# Nanobody substitutions against an avian immunoglobulin domain-containing protein

The target was an immunoglobulin domain-containing protein from Neognathae.

Target sequence: MIISKAKTNGVIDQSPLSVIAQQGESINITCTLESAHEEIIFFKAHIQLEKLLHASSQKAVTISHAFANRLEFSNQEKELVITLHNLQKNDTDMYVCAAVLKNSLTMSESGTMVLVEGTVCLIRNN

Starting nanobody, numbered sequentially along the chain: QVQLQESGGGLVQPGGSLRLSCAASGTDVSKNSMGWYRQAPGKERELVASILRYGLPYYAESVEGRFTISRDNVKNTLYLQMNSLKPEDTAMYYCRDETSRSWGQGTQVTVSS

Here is the predicted structure of the unmutated complex.
């Protein structure tokens, strides 16, 4: 165990660290916490700041308009699995999980870098 | 060393408004996750609002729609605008730098007729 000077919150382990998807594919992003959580937030953070999913114990589930029919999730006590469907090139971004424990908001340290590639070859020299 | 100084608390009638300020030094409020917490007598301290280092705001359900978190990068100050205050909002309010886990000393908010 690494000695930590001020560890008082759950840790979110997010995987994968990066993924390359083809346009139209689906991917899974998994976020694992050390302890149970009351709320989860999943958001894009690098190219565009946008909350994609907010789920709480009060059943106020919010999914962004951009992903309304393209996001599925399973929310377990210590595990959140998010599936992003039908990826498009403009979905390329850093994706981050956050969770609310009783006394604080915790974010994944790493996030997941998602790169979406198309099937169309870009010919730059022609 | 992170130092956080809250101000702006006071006594207010139900339905009133207050704006809390948290002046920071030793940390950059624009680059760190920052939060407001409150503790009522006999209760545990609870998260009220937060702003992640990316700029994404979060609000507890009990205050959503009534409270607004914001920050001023020039003054290095975190704010909590509190509108439509209720007796149950009475508490000591604390600012926190989520990166360093440093706390301010608190400012009292009392909502009473």
């Amino acid at each position: 165990m690494i000695i930590s000077k001020a560890k008082t919150n759950g840790v979110i382990d997010q995987s994968p660290l990066s993924v390359i998807a083809q346009q139209g594919e689906s991917i899974n992003i998994t976020c694992t916490l050390e302890s149970a959580h009351e709320e989860i937030i999943f958001f894009k953070a690098h190219i565009q700041l946008e909350k994609l999913l907010h789920a709480s114990s009060q059943k106020a589930v919010t999914i962004s308009h951009a992903f309304a029919n393209r996001l599925e999730f399973s929310n377990q006590e210590k595990e959140l699995v998010i599936t992003l469907h039908n990826l498009q090139k403009n979905d390329t971004d850093m994706y981050v999980c956050a969770a609310v424990l009783k006394n604080s908001l915790t974010m994944s340290e790493s996030g997941t870098m998602v790169l979406v590639e198309g099937t169309v070859c870009l010919i730059r020299n022609n | 060393q992170v130092q956080l100084q809250e101000s702006g608390g006071g006594l207010v009638q139900p339905g009133g408004s207050l704006r809390l300020s948290c002046a920071a030094s030793g940390t950059d409020v624009s680059k760190n996750s920052m939060g407001w917490y409150r503790q009522a007598p006999g209760k545990e301290r609870e998260l009220v609002a937060s702003i992640l280092r990316y700029g994404l705001p979060y609000y507890a359900e009990s205050v959503e729609g009534r409270f607004t978190i914001s920050r001023d990068n020039v003054k290095n100050t975190l704010y909590l605008q509190m509108n439509s205050l209720k007796p149950e909002d009475t508490a000591m309010y604390y600012c926190r730098d989520e990166t360093s886990r440093s706390w301010g000393q608190g400012t009292q908010v009392t909502v009473s007729s």

All structures and binding effects here were computed predictions, and none was measured.

## CDR2 near target F43 and M107

In step 1, the model suggested that L52Y/Y54H left affinity far lower than in the starting design. Binder L52 had rested against target F43, L105 and M107, and Y54 against target F43, A45 and M107. The variant could not be placed reliably. Both substitutions added polarity against a hydrophobic surface, a plausible cause.

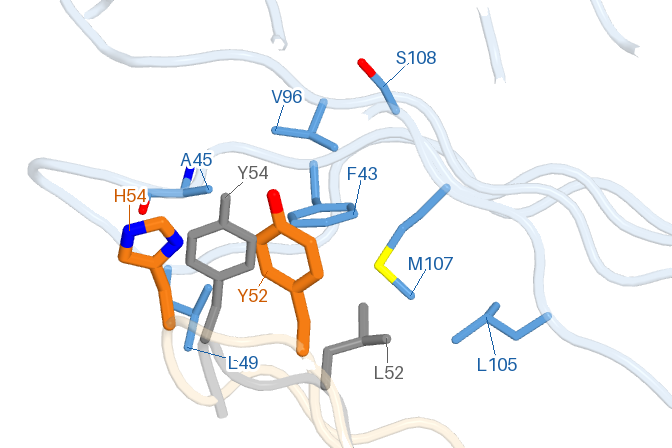
L52Y/Y54H near target F43, L105 and M107, with old side chains gray, new ones orange and target residues blue. Throughout, dashed lines are the polar contacts of just the one model drawn; the description keeps to bonds found in a majority of the models.

In step 2, the L52Y/R53S variant looked like a much worse binder in the prediction. Y52 kept the leucine's partners and added target A98, while S53 only grazed target M107, which the long arginine had lain against. That loss or a poorly accommodated tyrosine hydroxyl may have been responsible.

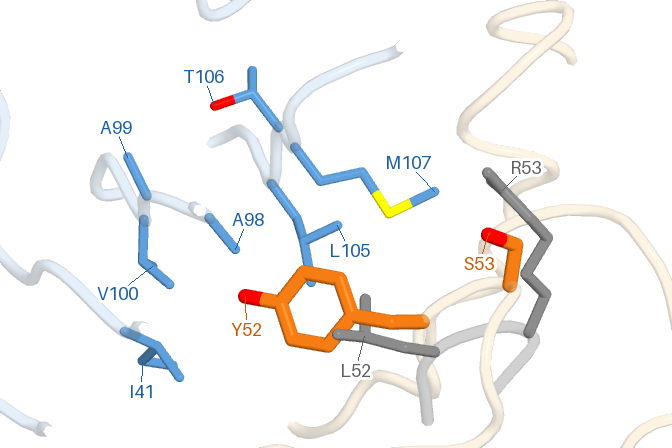
L52Y/R53S near target A98, L105 and M107.

Step 3 introduced L56V/R101K, and the predicted outcome was a large decline in binding. Binder L56 had contacted target F43 and L49, whereas R101 in CDR3 had only brushed target N9. No dependable complex emerged, and the shortening at the better-engaged position 56 was the likelier cause.

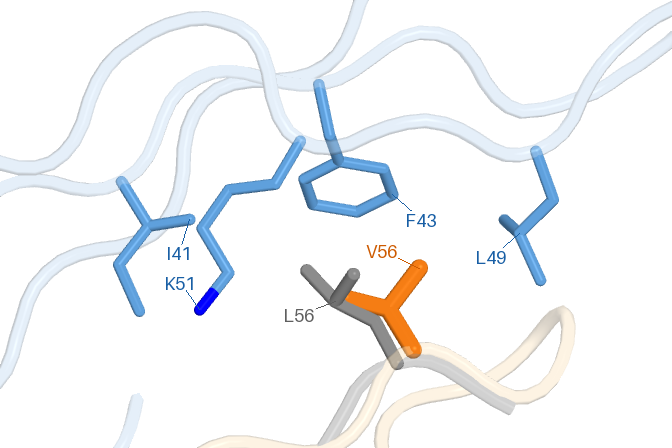
L56V near target F43, L49 and K51.

## CDR2 positions 54 to 58

Carrying Y58V in step 4, the binder was impaired in predicted binding. Y58 had hydrogen-bonded to target E39 and contacted target I41, H54, V100 and L105. Valine retained only I41 and L105, suggesting that this short side chain covered too little of the site.

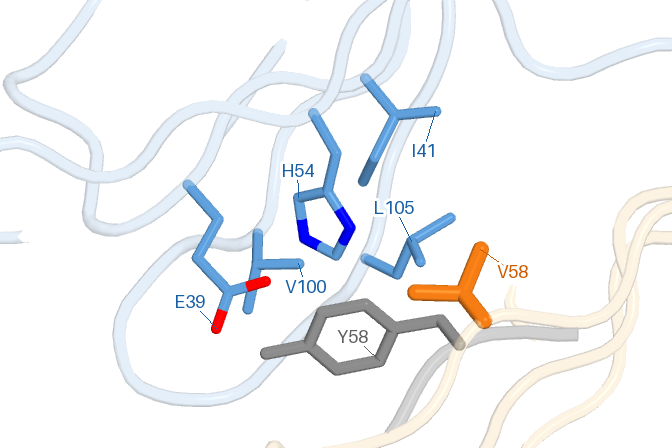
Y58V near target E39, I41, H54, V100 and L105.

After Y54W/R101E in step 5, the binder was expected to bind more loosely. W54 kept target F43, A45 and M107 and also reached V96, while E101 lost the faint contact with target N9. The contacts did not explain the decline, which could have come from the larger ring or the charge reversal.

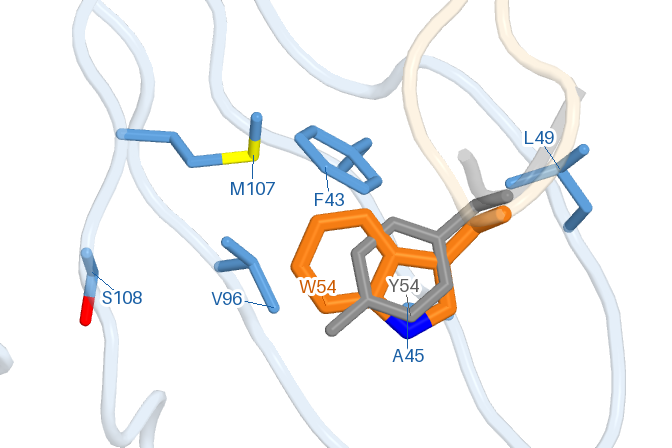
Y54W near target F43, A45, V96 and M107.

In step 6, variant Y54N was predicted to be strongly affinity-lowering, and its position on the target became uncertain. A small polar amide presumably could not replace the ring that had covered target F43, A45 and M107. This lone substitution showed how much the modelled interface depended on position 54.

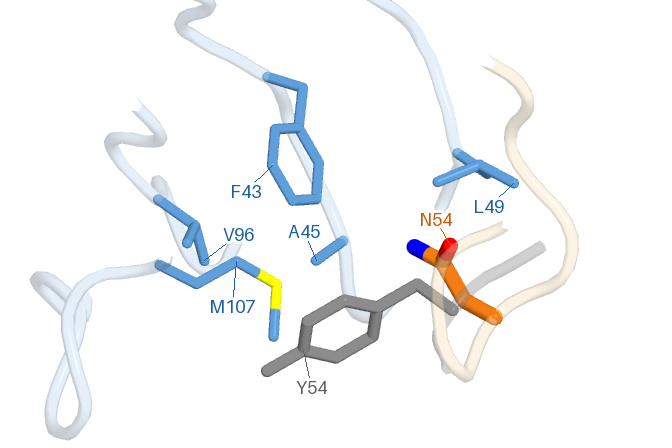
Y54N laid onto the earlier design's pose, near target F43, A45 and M107.

In step 7, the model suggested that L56F/Y58F left affinity far lower, with no trustworthy binding arrangement. F56 may have crowded the leucine's site beside target F43 and L49, and F58 lacked the hydroxyl that had bonded to target E39. The two effects could not be separated.

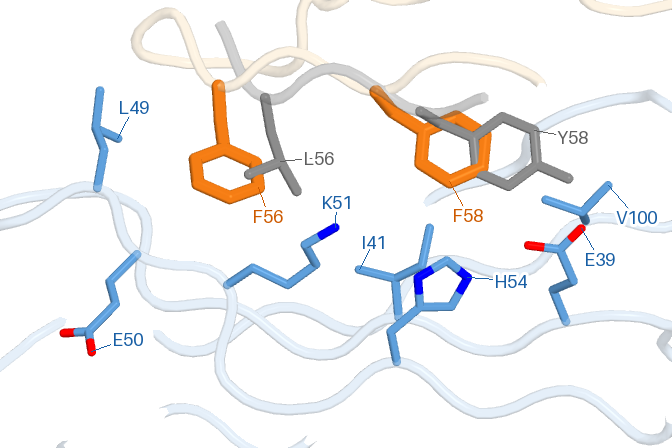
L56F/Y58F near target E39, I41, L49 and K51.

In step 8, the L56V variant looked like a much worse binder than the current lead, still the starting design, and the model could not dock it with confidence. Valine is shorter than leucine and branches nearer the backbone, so it probably fitted poorly against target F43 and L49. This substitution alone was enough to account for step 3.

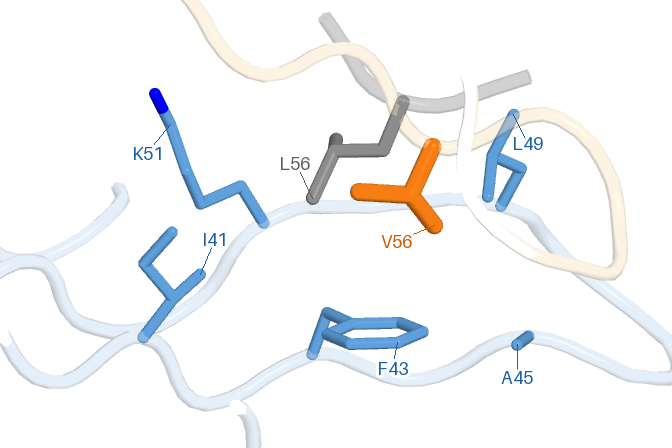
L56V near target F43, A45, L49 and K51.

## CDR2 and its neighbouring loops

Step 9 introduced L52F/S100T, and the predicted outcome was an improvement in binding. F52 kept target F43, L105 and M107 and added I41 and A98, while binder position 100 stayed clear of the target. A nonpolar ring filling this hydrophobic patch was the likely explanation, although it was not tested alone. Both substitutions entered the current lead.

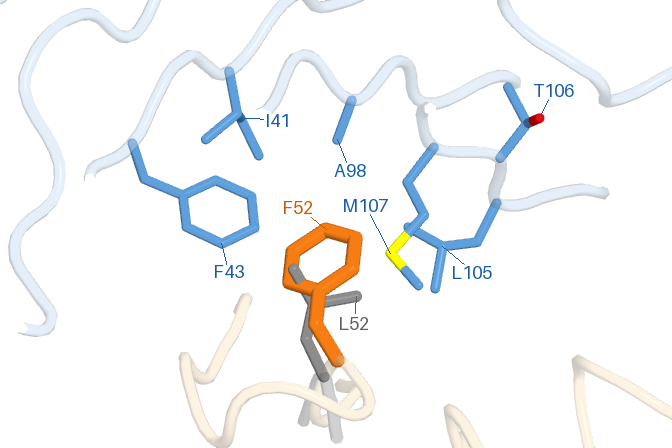
L52F near target I41, F43, A98, L105 and M107.

Carrying R53I/Y58W in step 10, the binder was severely impaired in predicted binding and could not be positioned reliably. In the current lead, R53 had contacted target M107 and hydrogen-bonded to the backbone of target E109, and Y58 had bonded to target E39. Isoleucine could not supply the former bond, and tryptophan may have been too bulky at 58.

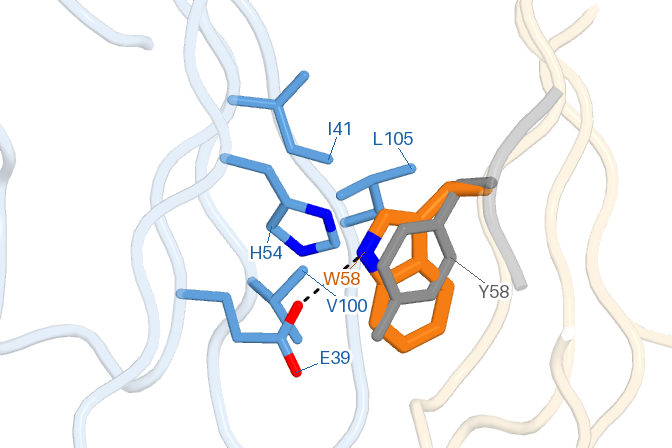
Y58W near target E39, I41 and V100.

After Y54G/E98L in step 11, the binder was expected to bind far more loosely, and no convincing complex formed. Glycine removed the ring that had covered target F43, A45, V96 and M107, whereas binder E98 had only skimmed target L105. Given step 6, losing the ring was the likelier cause.

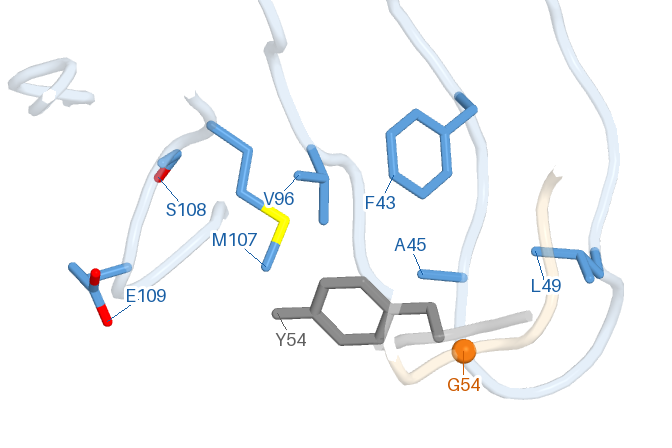
Y54G laid onto the earlier design's pose, near target F43, A45, V96 and M107.

In step 12, variant N32H/S33N was predicted to be affinity-enhancing. In CDR1, S33 had only just reached target M107, but the longer N33 settled against both M107 and L105, perhaps extending coverage of the patch. Position 32 made no lasting contact before or after, though an indirect contribution remained possible. Both substitutions were carried forward.

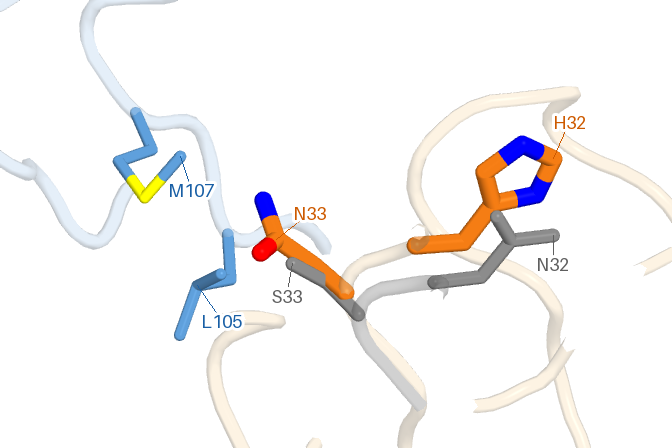
N32H/S33N near target L105 and M107.

In step 13, the model suggested that F52W/Y58I left affinity far lower, with no well-defined placement. Tryptophan may have overfilled the space that F52 occupied among target I41, F43, A98, L105 and M107. Isoleucine at 58 could not bond to target E39 and, like valine, branches near the backbone. Either substitution could have contributed.

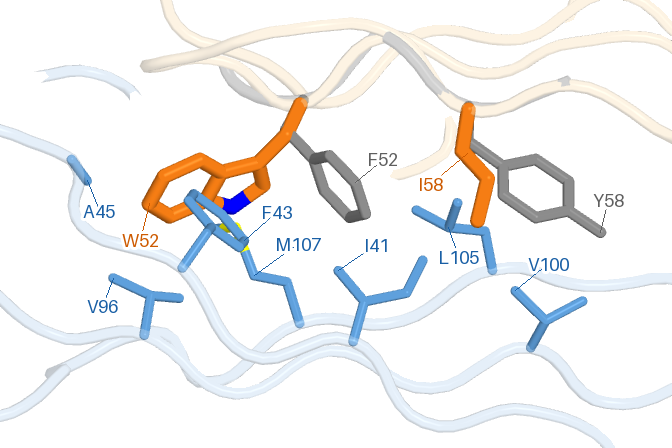
F52W/Y58I laid onto the earlier design's pose, near target I41, F43, L105 and M107.

In step 14, the R53W/R96T variant looked like a worse binder than the current lead in the prediction. W53 still lay against target M107 but lost the hydrogen bond to the target E109 backbone, a possible cause. Binder position 96 had no persistent target contact in either form, although R96T might have altered the nanobody itself.

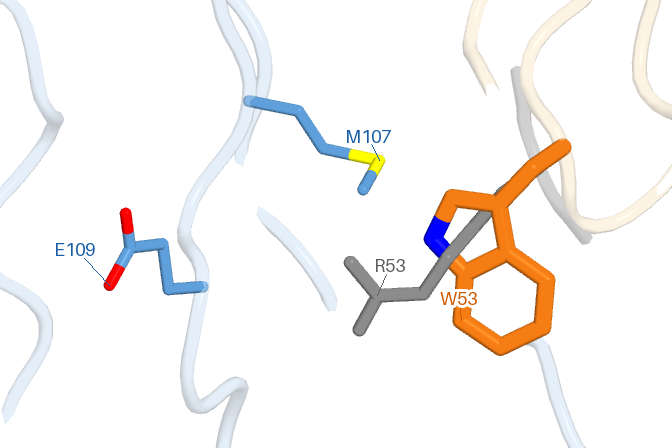
R53W near target M107 and E109.

## The flanks of CDR2 and the framework

Step 15 introduced S50G, and the predicted outcome was an improvement in binding. Serine and glycine both only grazed target L105. Elsewhere, framework Y37 gained a hydrogen bond to the backbone of target N103, and binder Y58 lost contact with target I41. Removing the side chain may have let the target settle closer to the framework. This variant became the current lead.

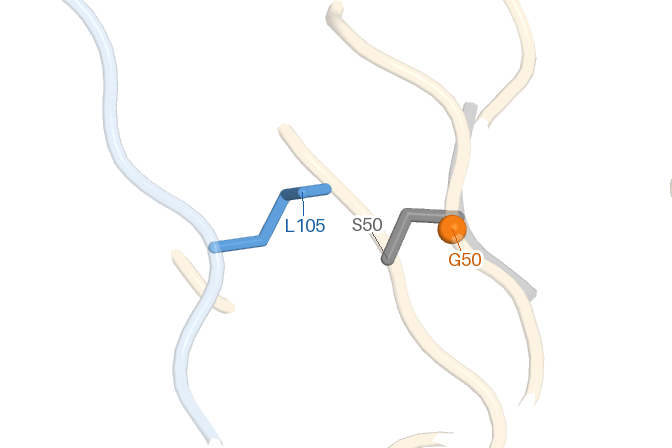
S50G near target L105.

Carrying G50D in step 16, the binder was impaired in predicted binding. D50 pressed against target L105 and binder Y58 regained target I41, but Y37 lost its bond and contact with target N103, and F52 lost I41. The added side chain apparently shifted the fit, while also placing a charge against a nonpolar residue.

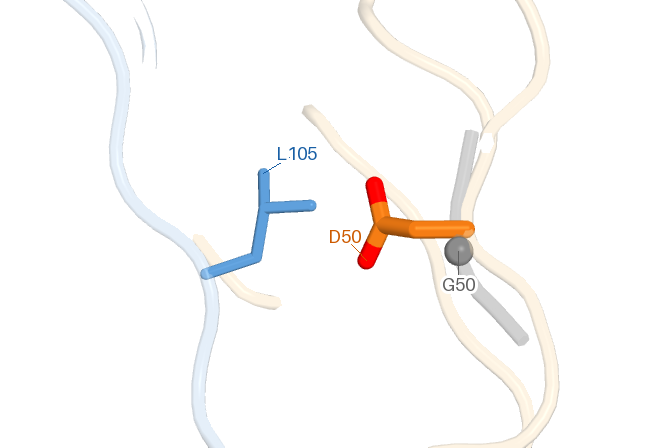
G50D near target L105.

After Y58L in step 17, the binder was expected to bind about as before. L58 contacted target I41, giving up the E39 hydrogen bond and the contacts with target V100 and L105. Binder Y37 gained a bond to the target S104 backbone, L47 moved from target L105 to V100, E98 reached target S104, and F52 lost I41. These shifts may have offset one another, so the E39 bond appeared dispensable in this background. The current lead kept Y58.

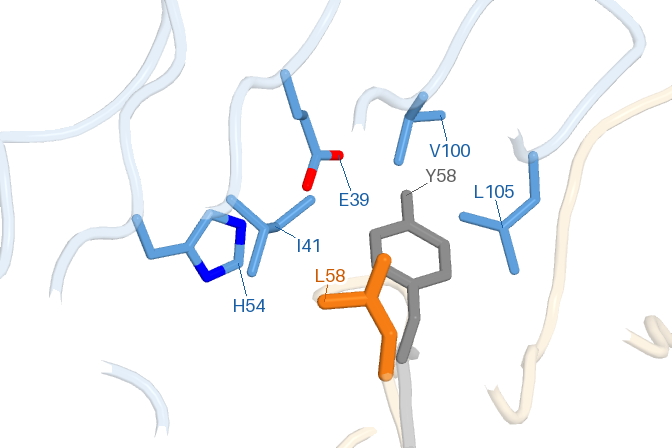
Y58L near target E39, I41, V100 and L105.

In step 18, variant G50I/F52V was predicted to be affinity-lowering. I50 made only slight contact with target L105, and V52 lost target I41 and A98. Binder Y37 lost target N103 and N33 lost M107, while L47 gained N103 and Y58 regained I41. Added bulk at 50 and reduced coverage at 52 were both plausible causes.

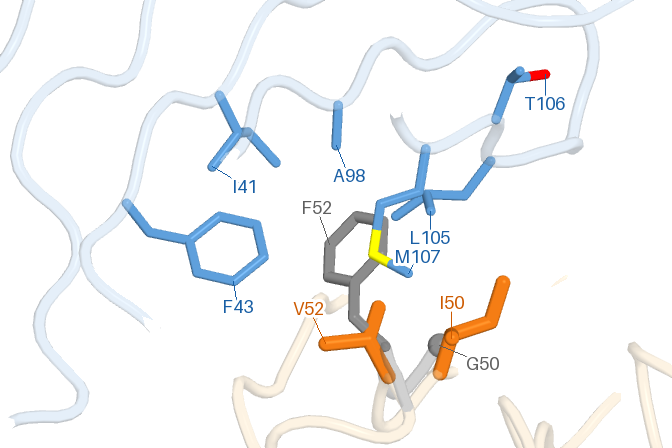
G50I/F52V near target I41, F43, A98, L105 and M107.

## The whole interface

The best design was the step 15 variant, carrying N32H/S33N/S50G/L52F/S100T. It was predicted to bind far better than the starting nanobody, and its interface was modelled with confidence.

Final sequence: QVQLQESGGGLVQPGGSLRLSCAASGTDVSKHNMGWYRQAPGKERELVAGIFRYGLPYYAESVEGRFTISRDNVKNTLYLQMNSLKPEDTAMYYCRDETTRSWGQGTQVTVSS

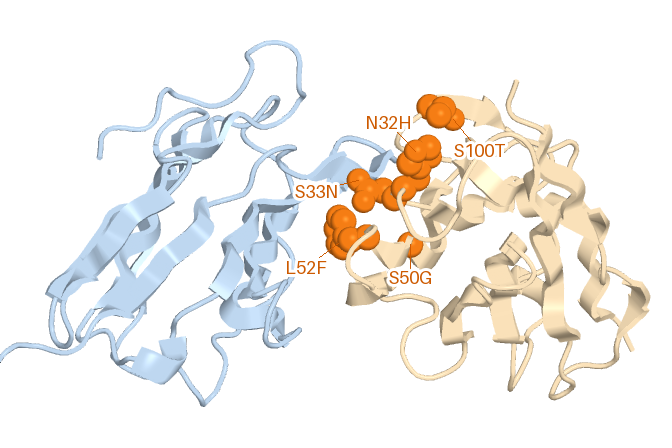
The final complex, with the target pale blue, the binder pale orange and side chains that differ from the start as orange spheres.

The predictions favored a CDR2 that covered the hydrophobic strand surface around target F43, L105 and M107 with closely fitting side chains: phenylalanine at binder position 52, tyrosine at 54 and leucine at 56. They also favored arginine at 53, reaching the target E109 backbone, and tyrosine at 58, bonding to target E39, although leucine served about equally there.

Around this core, the preferred design had N33 against target M107 and glycine at 50, with framework Y37 and R45 hydrogen-bonded to target N103. Binder L47 and E98 contacted target L105, and E64 formed a salt bridge with target K59, although none of these three was varied alone.

The clearest substitutions to avoid, according to the predictions, were asparagine at 54, valine at 56 or 58, and aspartate at 50. Tyrosine, tryptophan or valine at 52, and any replacement tried for R53, also fared poorly, but only in paired substitutions. Added contacts alone did not ensure better predicted binding.